# Side-chain changes in a minibinder for a PKD domain-containing protein

The target is a PKD domain-containing protein from Galactobacter valiniphilus.

Target sequence: MASLPIPASALRSQLNGFSLRNANTNIYADGSSHTLNTTILGQSVTITVTPVRYDFGYGDGTSKTTSTPGGPLKDDGFETPTTTGHVYKETGKYSITLTTHYAGTFSVNGGPAQTIPGTATVNSTPMPLQIWRTKHYQVQAACTPGSTAPGCVPPGG

Starting binder sequence: MKNESPDGLPITKEDKKILKKLLSEPPQLTFKDKEDKLTNKLYFVGGKVYILSVNEKGEVFPSVFPL

Folding the sequences together gives this model.
């Protein structure tokens, strides 16, 4: 049985690979159904595959399984938790992964659709994500004009 | 190496000029970080992310990140 040539779902993040620690990072997918047309033993076969499960890996040892691909937020994503999003507590470069599970139907020569047993899985290209922090050094003296404490003056400055 | 500079990029002379102008501009995004007690005002300019972080005393700390 040859595997079906199902296009991989595309991973997306709200701010195109940028986020901050302690913020909500909205991670989602472009999940859609696909129709594949082929000929098997001289018969016209139409296969429709529909995503039914998404396994997100957040690159920090955590993961989440959802039935929805999620989607983009209209405004920002930092304070709006989403079903497929994640909050990182440490800075770093993370590799986000996604496995999409498809359920399928087929029809022969335009006949009625029939369920294909089981599911097909497709792995997306891993998506890089950089989680940063802002400068927030706790200094014993307040940050006043003239202060030389590290949290009051940018590095390299 | 991967987390060697978690505080972003060194701030260049050009970045300082941009940051000075951004002090008077409304931010494109705002993130109120309750854990660090900062209001982060974000600006996406020229392939970089500029952030003006304001603490509870109103003191402002600039940061610059690659996009």
């Amino acid at each position: 049985m040859a595997s079906l040539p199902i296009p991989a779902s595309a991973l997306r993040s709200q701010l195109n690979g940028f986020s901050l620690r302690n913020a909500n990072t909205n991670i989602y997918a472009d999940g859609s159904s696909h129709t594949l047309n082929t000929t098997i033993l001289g018969q016209s076969v139409t296969i429709t595959v529909t995503p039914v499960r998404y396994d997100f890996g957040y690159g920090d040892g955590t993961s989440k399984t959802t039935s929805t691909p999620g989607g983009p937020l209209k405004d920002d994503g930092f304070e709006t938790p989403t079903t497929t999003g994640h909050v990182y507590k440490e800075t770093g470069k993370y590799s986000i992964t996604l496995t999409t599970h498809y359920a399928g139907t087929f029809s022969v020569n335009g006949g009625p659709a029939q369920t294909i047993p089981g599911t097909a899985t497709v792995n997306s290209t891993p998506m890089p994500l950089q989680i940063w922090r802002t400068k927030h050094y706790q200094v014993q003296a307040a940050c006043t004009p003239g202060s030389t404490a590290p949290g009051c003056v940018p590095p390299g400055g | 190496m991967k987390n060697e500079s978690p505080d972003g990029l060194p701030i260049t002379k050009e970045d300082k000029k941009i940051l000075k102008k951004l002090l008077s501009e409304p931010p494109q995004l705002t993130f109120k970080d309750k854990e660090d007690k900062l209001t982060n005002k974000l600006y996406f300019v020229g392939g970089k992310v500029y952030i003006l972080s304001v603490n509870e005393k109103g003191e402002v700390f600039p940061s610059v990140f690659p996009l």

All structures and effects on binding described here are computed predictions, not measurements.

## The N-terminal loop and fourth strand

The first mutant, S5T, is strongly favored by the calculation over the starting design, which cannot be placed on the target with confidence. Thr5, in a binder loop, packs against target Thr91 and Arg133. Its added methyl group may help seat the loop, although there are no reliable Ser5 contacts for comparison. This mutant becomes the incumbent, the best design so far and the background for the next change.

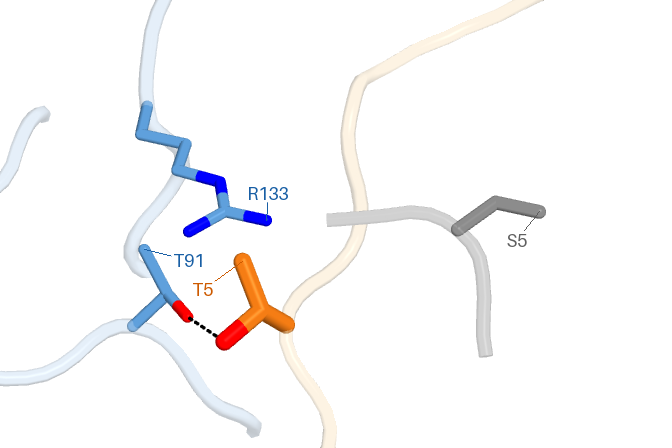
S5T beside target Thr91 and Arg133, with the old binder laid onto the new pose, the old side chain gray, the new one orange and target residues blue. Each close-up shows one of several predicted models, with close polar atoms joined by dashes; some don't hold up in repeat predictions, and the text doesn't count them.

P62M, in the binder's fourth strand, is strongly disfavored. Pro62 rests against target Val153, whereas the methionine mutant has no dependable docking arrangement. Exchanging a rigid ring for a long, flexible chain may loosen the local backbone, and proline stays.

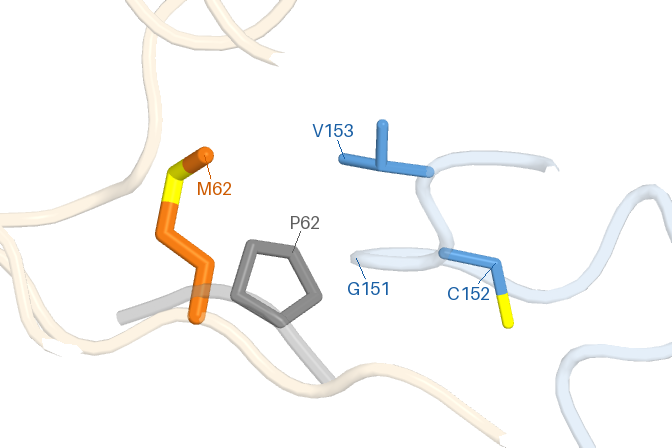
P62M overlaid on the earlier pose, near target Gly151, Cys152 and Val153.

The calculation also strongly disfavors F65Y, further along that strand. Binder Phe65 lies against target Phe18, Trp132, Arg133 and Thr134, but with tyrosine the complex is no longer confidently predicted. The added hydroxyl plausibly lacks room or a hydrogen-bond partner in this partly aromatic site.

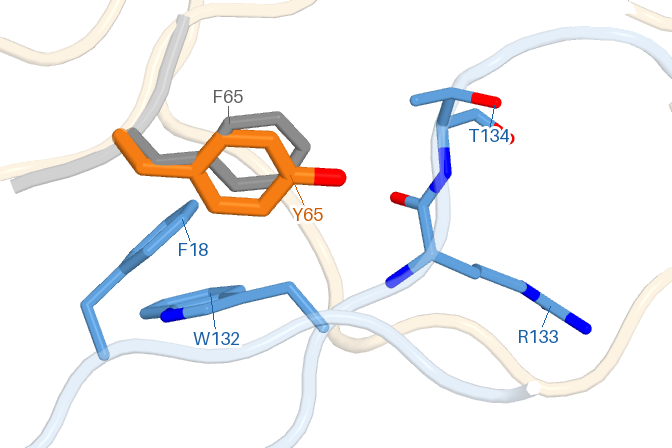
F65Y on the earlier pose, among target Phe18, Trp132, Arg133 and Thr134.

## The acidic loop and third strand

D36E, in a binder loop, is heavily disfavored. Asp36 forms a salt bridge with target Arg21, and the mutant cannot be docked reliably. Glutamate keeps the charge but adds a methylene group, which suggests that the position of the carboxylate matters.

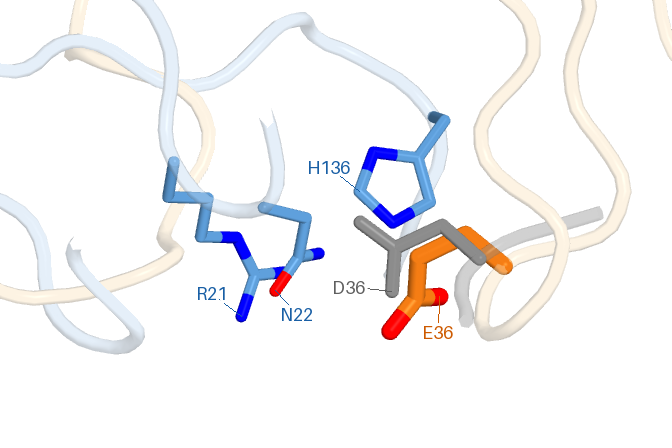
D36E on the earlier pose, with target Arg21, Asn22 and His136.

In the binder's third strand, V49L is strongly disfavored as well. Val49 packs against target Phe18, while leucine leaves the binder's placement uncertain. Both are hydrophobic, so the likely difficulty is shape: leucine reaches further and lacks the β-branching that suits a strand.

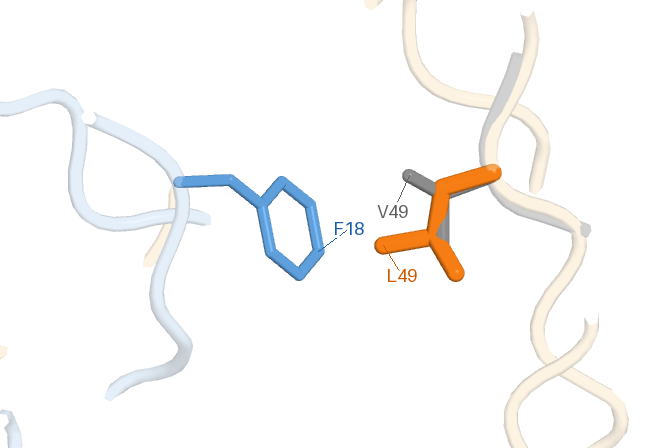
V49L superposed on the earlier pose, next to target Phe18.

Back in the acidic loop, the calculation strongly disfavors D36T. Neutral threonine cannot reproduce the salt bridge from binder Asp36 to target Arg21, and no trustworthy complex emerges. Taken with D36E, this suggests a need for both the charge and the length of aspartate. The incumbent still carries only S5T.

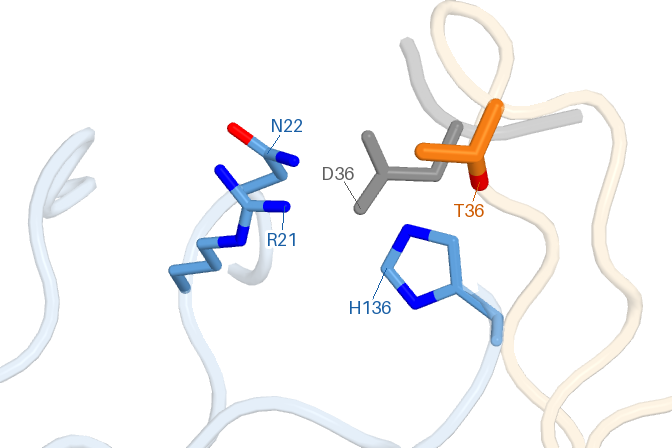
D36T on the earlier pose, beside target Arg21, Asn22 and His136.

## The C-terminus and first strand

L67Y, at the binder's C-terminus, is favored by the calculation. Leu67 only grazes target Leu15 and Phe18. Tyr67 packs against both and against target Asn16, and it hydrogen-bonds to Asn16 and the Leu15 backbone. A broad ring with a polar tip seems to suit this mixed surface.

The binder also shifts, and its Glu35 trades a salt bridge with target Lys89 for one with Arg21, plus a hydrogen bond to target Asn22. The gain may therefore be partly indirect. L67Y joins S5T in the incumbent.

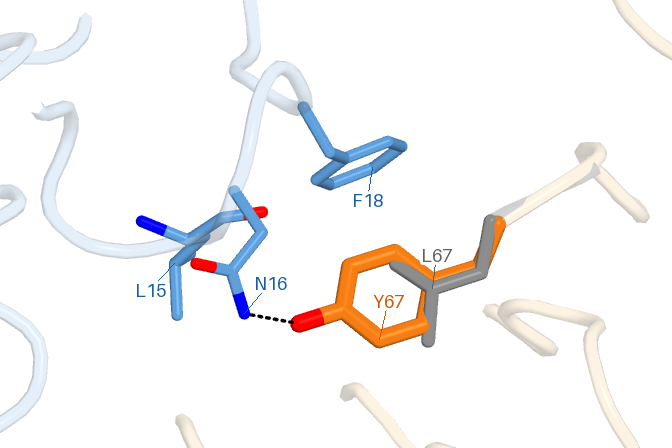
L67Y with target Leu15, Asn16 and Phe18.

The calculation favors F31H, in the binder's first strand. Phe31 packs against target Leu20, Asn22, Ala23 and Phe78. His31 keeps the packing with Leu20, Ala23 and Phe78 and forms a hydrogen bond to the Asn22 backbone. Imidazole probably helps by supplying a polar nitrogen while remaining a flat ring. Elsewhere, binder Leu29 gains contact with target Gly77, and binder Glu35 stops packing against target Asn22. F31H is carried forward.

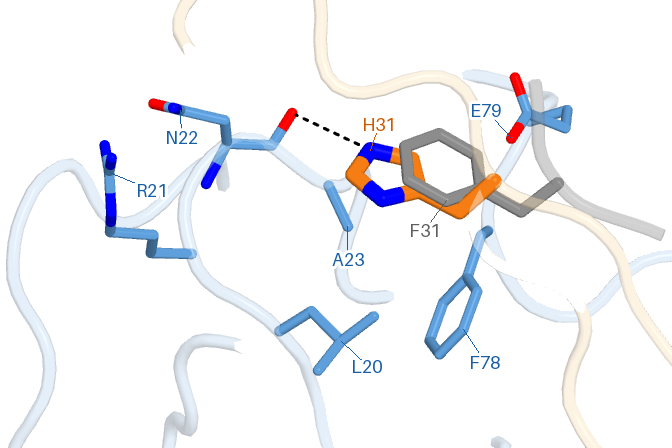
F31H among target Leu20, Asn22, Ala23 and Phe78.

## The rim of the interface

V60T, in the fourth strand, is neither favored nor disfavored. Binder Val60 only brushes target Val153, and the similarly shaped but more polar threonine has no persistent partner. That marginal contact appears dispensable, and the incumbent is retained.

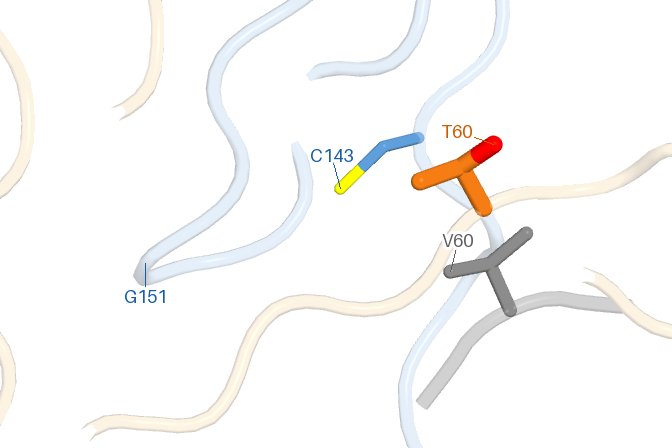
V60T near target Cys143 and Gly151.

The calculation is equally indifferent to V60I. Although larger, isoleucine loses valine's faint contact with target Val153 and finds no lasting replacement. Binder Leu29 also stops packing against target Gly77, without evident cost.

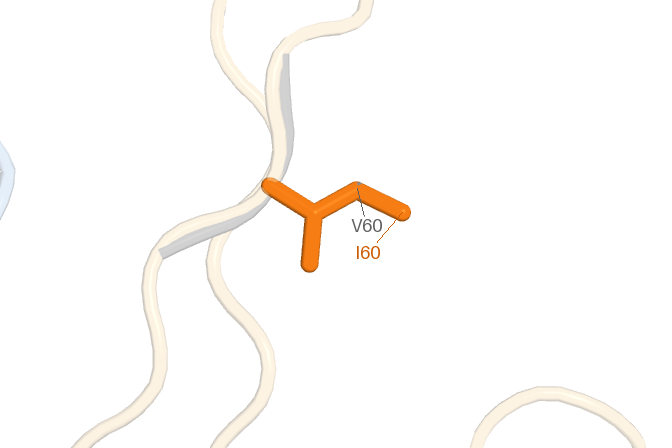
V60I, with the old binder laid onto the new pose and no target residue close enough to draw.

T5H, in the N-terminal loop, makes no appreciable difference. In the present incumbent, Thr5 merely skims target Thr91 and Trp132, and His5 skims only Trp132. Such slight contacts fit this tolerance but leave the large earlier effect of S5T poorly explained. Threonine is kept.

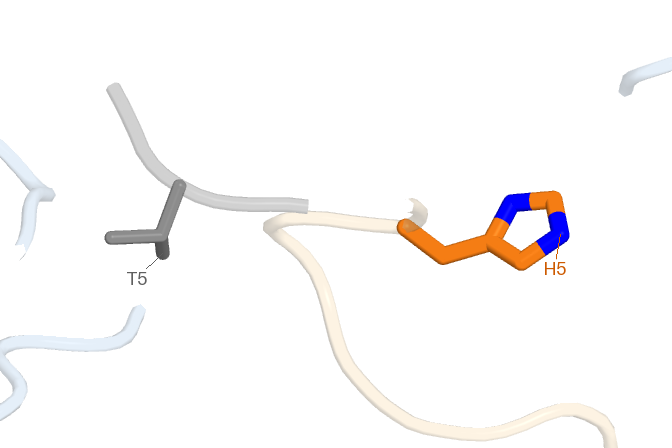
T5H, with the old binder laid onto the new pose and no target residue within drawing range.

S63T, in the fourth strand, is disfavored by the calculation. Serine and threonine both make only glancing contact with target Thr134 and Lys135, so the local contacts do not explain the result. Packing between binder Leu29 and target Gly77 disappears, but V60I loses it too without penalty.

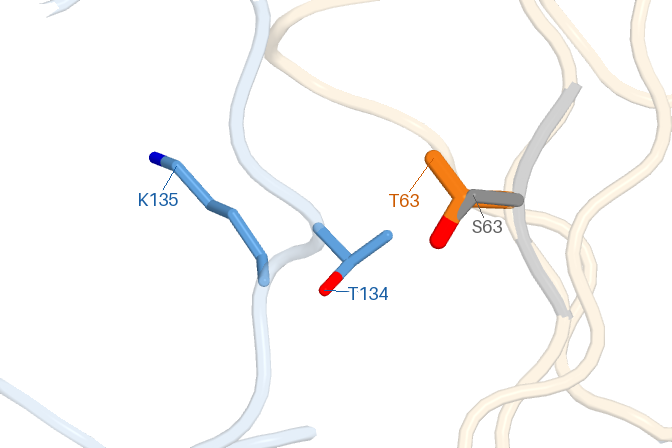
S63T by target Thr134 and Lys135, with the old binder laid onto the new pose.

In the binder's helix, K20N comes out about level with the incumbent. Lys20 has no stable target contact, whereas the shorter Asn20 packs against target Pro154. Binder Pro6 and Glu59 gain contacts with target Thr91 and Ala142, respectively, while binder Leu29 loses target Gly77. These new contacts bring no net gain in predicted binding, and the change is not adopted.

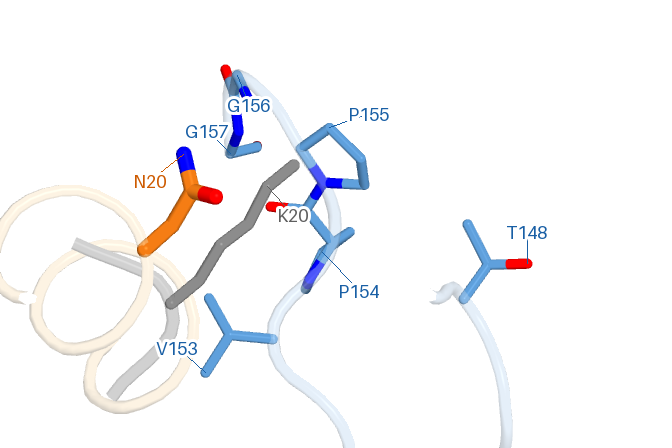
K20N near target Thr148, Val153, Pro154 and Pro155.

## The sheet, helix and adjoining loops

The calculation strongly disfavors D33W, in the first strand. Binder Asp33 hydrogen-bonds to target Asn22, and the tryptophan mutant has no convincing placement. A bulky indole cannot accept hydrogen bonds as a carboxylate does, and it may also crowd the target loop.

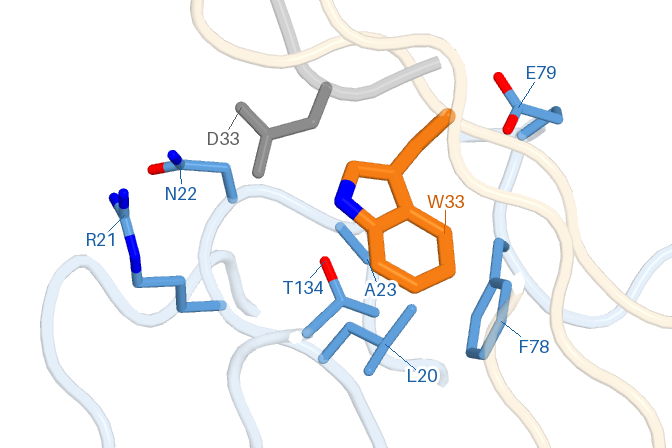
D33W on the earlier pose, with target residues including Arg21, Asn22, Phe78 and Glu79.

K20R, in the helix, is neutral in the calculation. Neither lysine nor arginine engages the target consistently, so a swap that preserves charge plausibly matters little. Binder Leu29 again loses contact with target Gly77, and Lys20 remains in the incumbent.

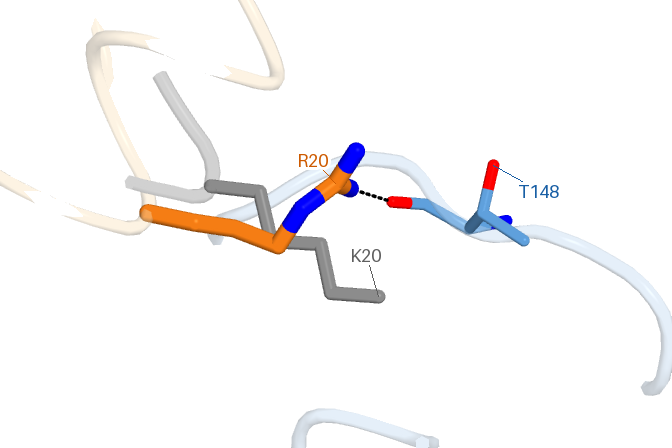
K20R with target Thr148.

F65D, in the fourth strand, is heavily disfavored. In the incumbent, Phe65 packs against target Phe18, Trp132 and Thr134; with aspartate, no reliable complex is predicted. The change removes the ring and would put a charge against nonpolar surface. Together with F65Y, it suggests that this site tolerates polar groups poorly.

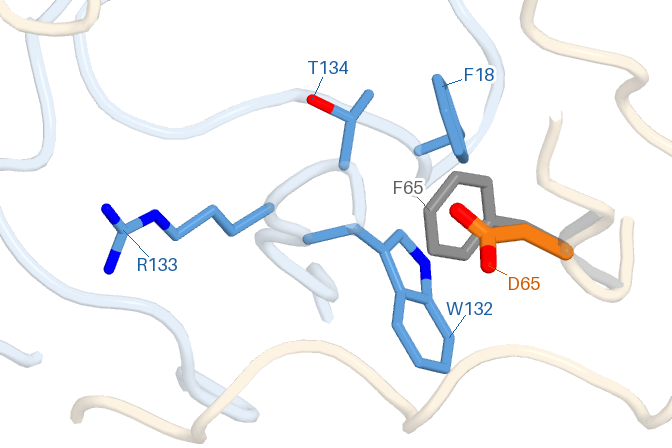
F65D on the earlier pose, among target Phe18, Trp132, Arg133 and Thr134.

At the C-terminus, Y67V is disfavored. Binder Tyr67 packs against target Leu15, Asn16 and Phe18 and hydrogen-bonds to Asn16 and the Leu15 backbone, whereas valine scarcely reaches Leu15 and Asn16. Like the original leucine, valine lacks both ring and hydroxyl, so their contributions cannot be separated.

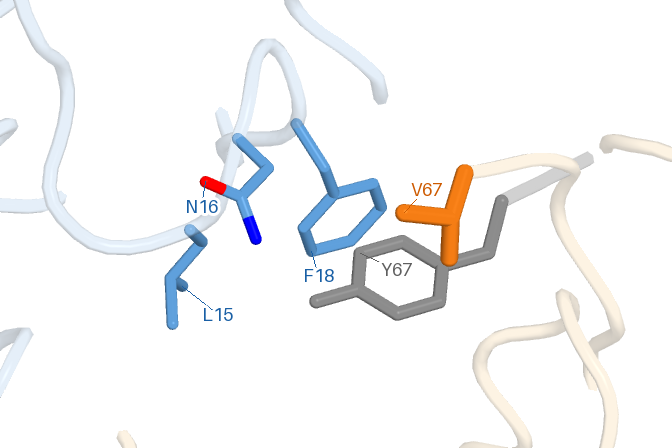
Y67V beside target Leu15, Asn16 and Phe18.

The calculation shows no preference between S63N and the incumbent. Where binder Ser63 lightly touches target Thr134 and Lys135, asparagine packs against Thr134 and hydrogen-bonds to the Lys135 backbone. The binder also shifts, and this movement or the cost of desolvating the amide may offset the new contacts. Serine stays.

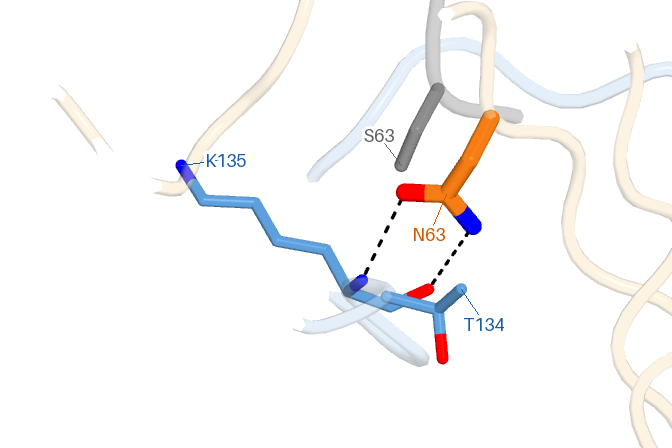
S63N with target Thr134 and Lys135.

D36G, in the acidic loop, is strongly disfavored. Binder Asp36 now forms salt bridges with target Arg21 and Arg133 and packs against His136, while the glycine mutant cannot be positioned confidently. Glycine removes the side chain behind these interactions and may also make the loop more mobile.

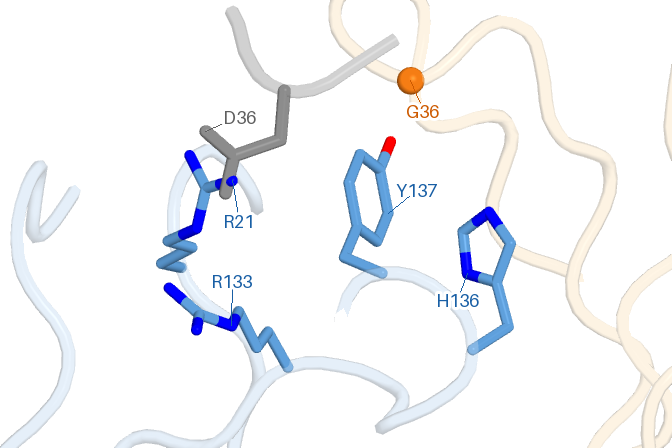
D36G on the earlier pose, near target Arg21, Arg133, His136 and Tyr137.

## The interface as a whole

The best design carries S5T, F31H and L67Y. The calculation strongly favors it over the start, and its interface is predicted with moderate confidence.

Final binder sequence: MKNETPDGLPITKEDKKILKKLLSEPPQLTHKDKEDKLTNKLYFVGGKVYILSVNEKGEVFPSVFPY

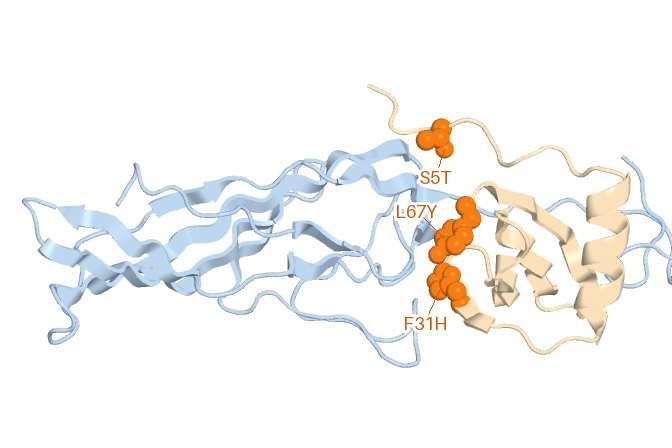
The final complex, with the target pale blue, the binder pale orange and the side chains that differ from the start as orange spheres.

The predictions favor a nonpolar binder sheet over target Leu15, Phe18, Leu20, Phe78 and Trp132. On that sheet, they prefer phenylalanine at position 65 and compact valine at 49. Binder Leu29, Leu42, Phe44, Ile51 and Pro66 also pack here, although no mutant tests them. At the edges of this patch, rings that can also form hydrogen bonds are favored: binder His31 against the backbone of target Asn22, and binder Tyr67 against target Leu15 and Asn16.

Opposite target Arg21, Asn22 and Arg133, the modelled interface uses acidic side chains. Binder Asp36 is preferred to every replacement tried, with Asp33 and the untested Glu35 alongside it. The predictions also favor keeping binder Pro62, and threonine over serine at position 5, where histidine does about as well in the later background.

The changes to avoid, according to the calculation, are polar groups at binder position 65, a longer or uncharged residue at 36, added bulk at 33 or 49, methionine at 62, threonine at 63 and aliphatic residues at 67. The changes tried at binder positions 20 and 60, like asparagine at 63, leave predicted binding about the same, even when they add contacts.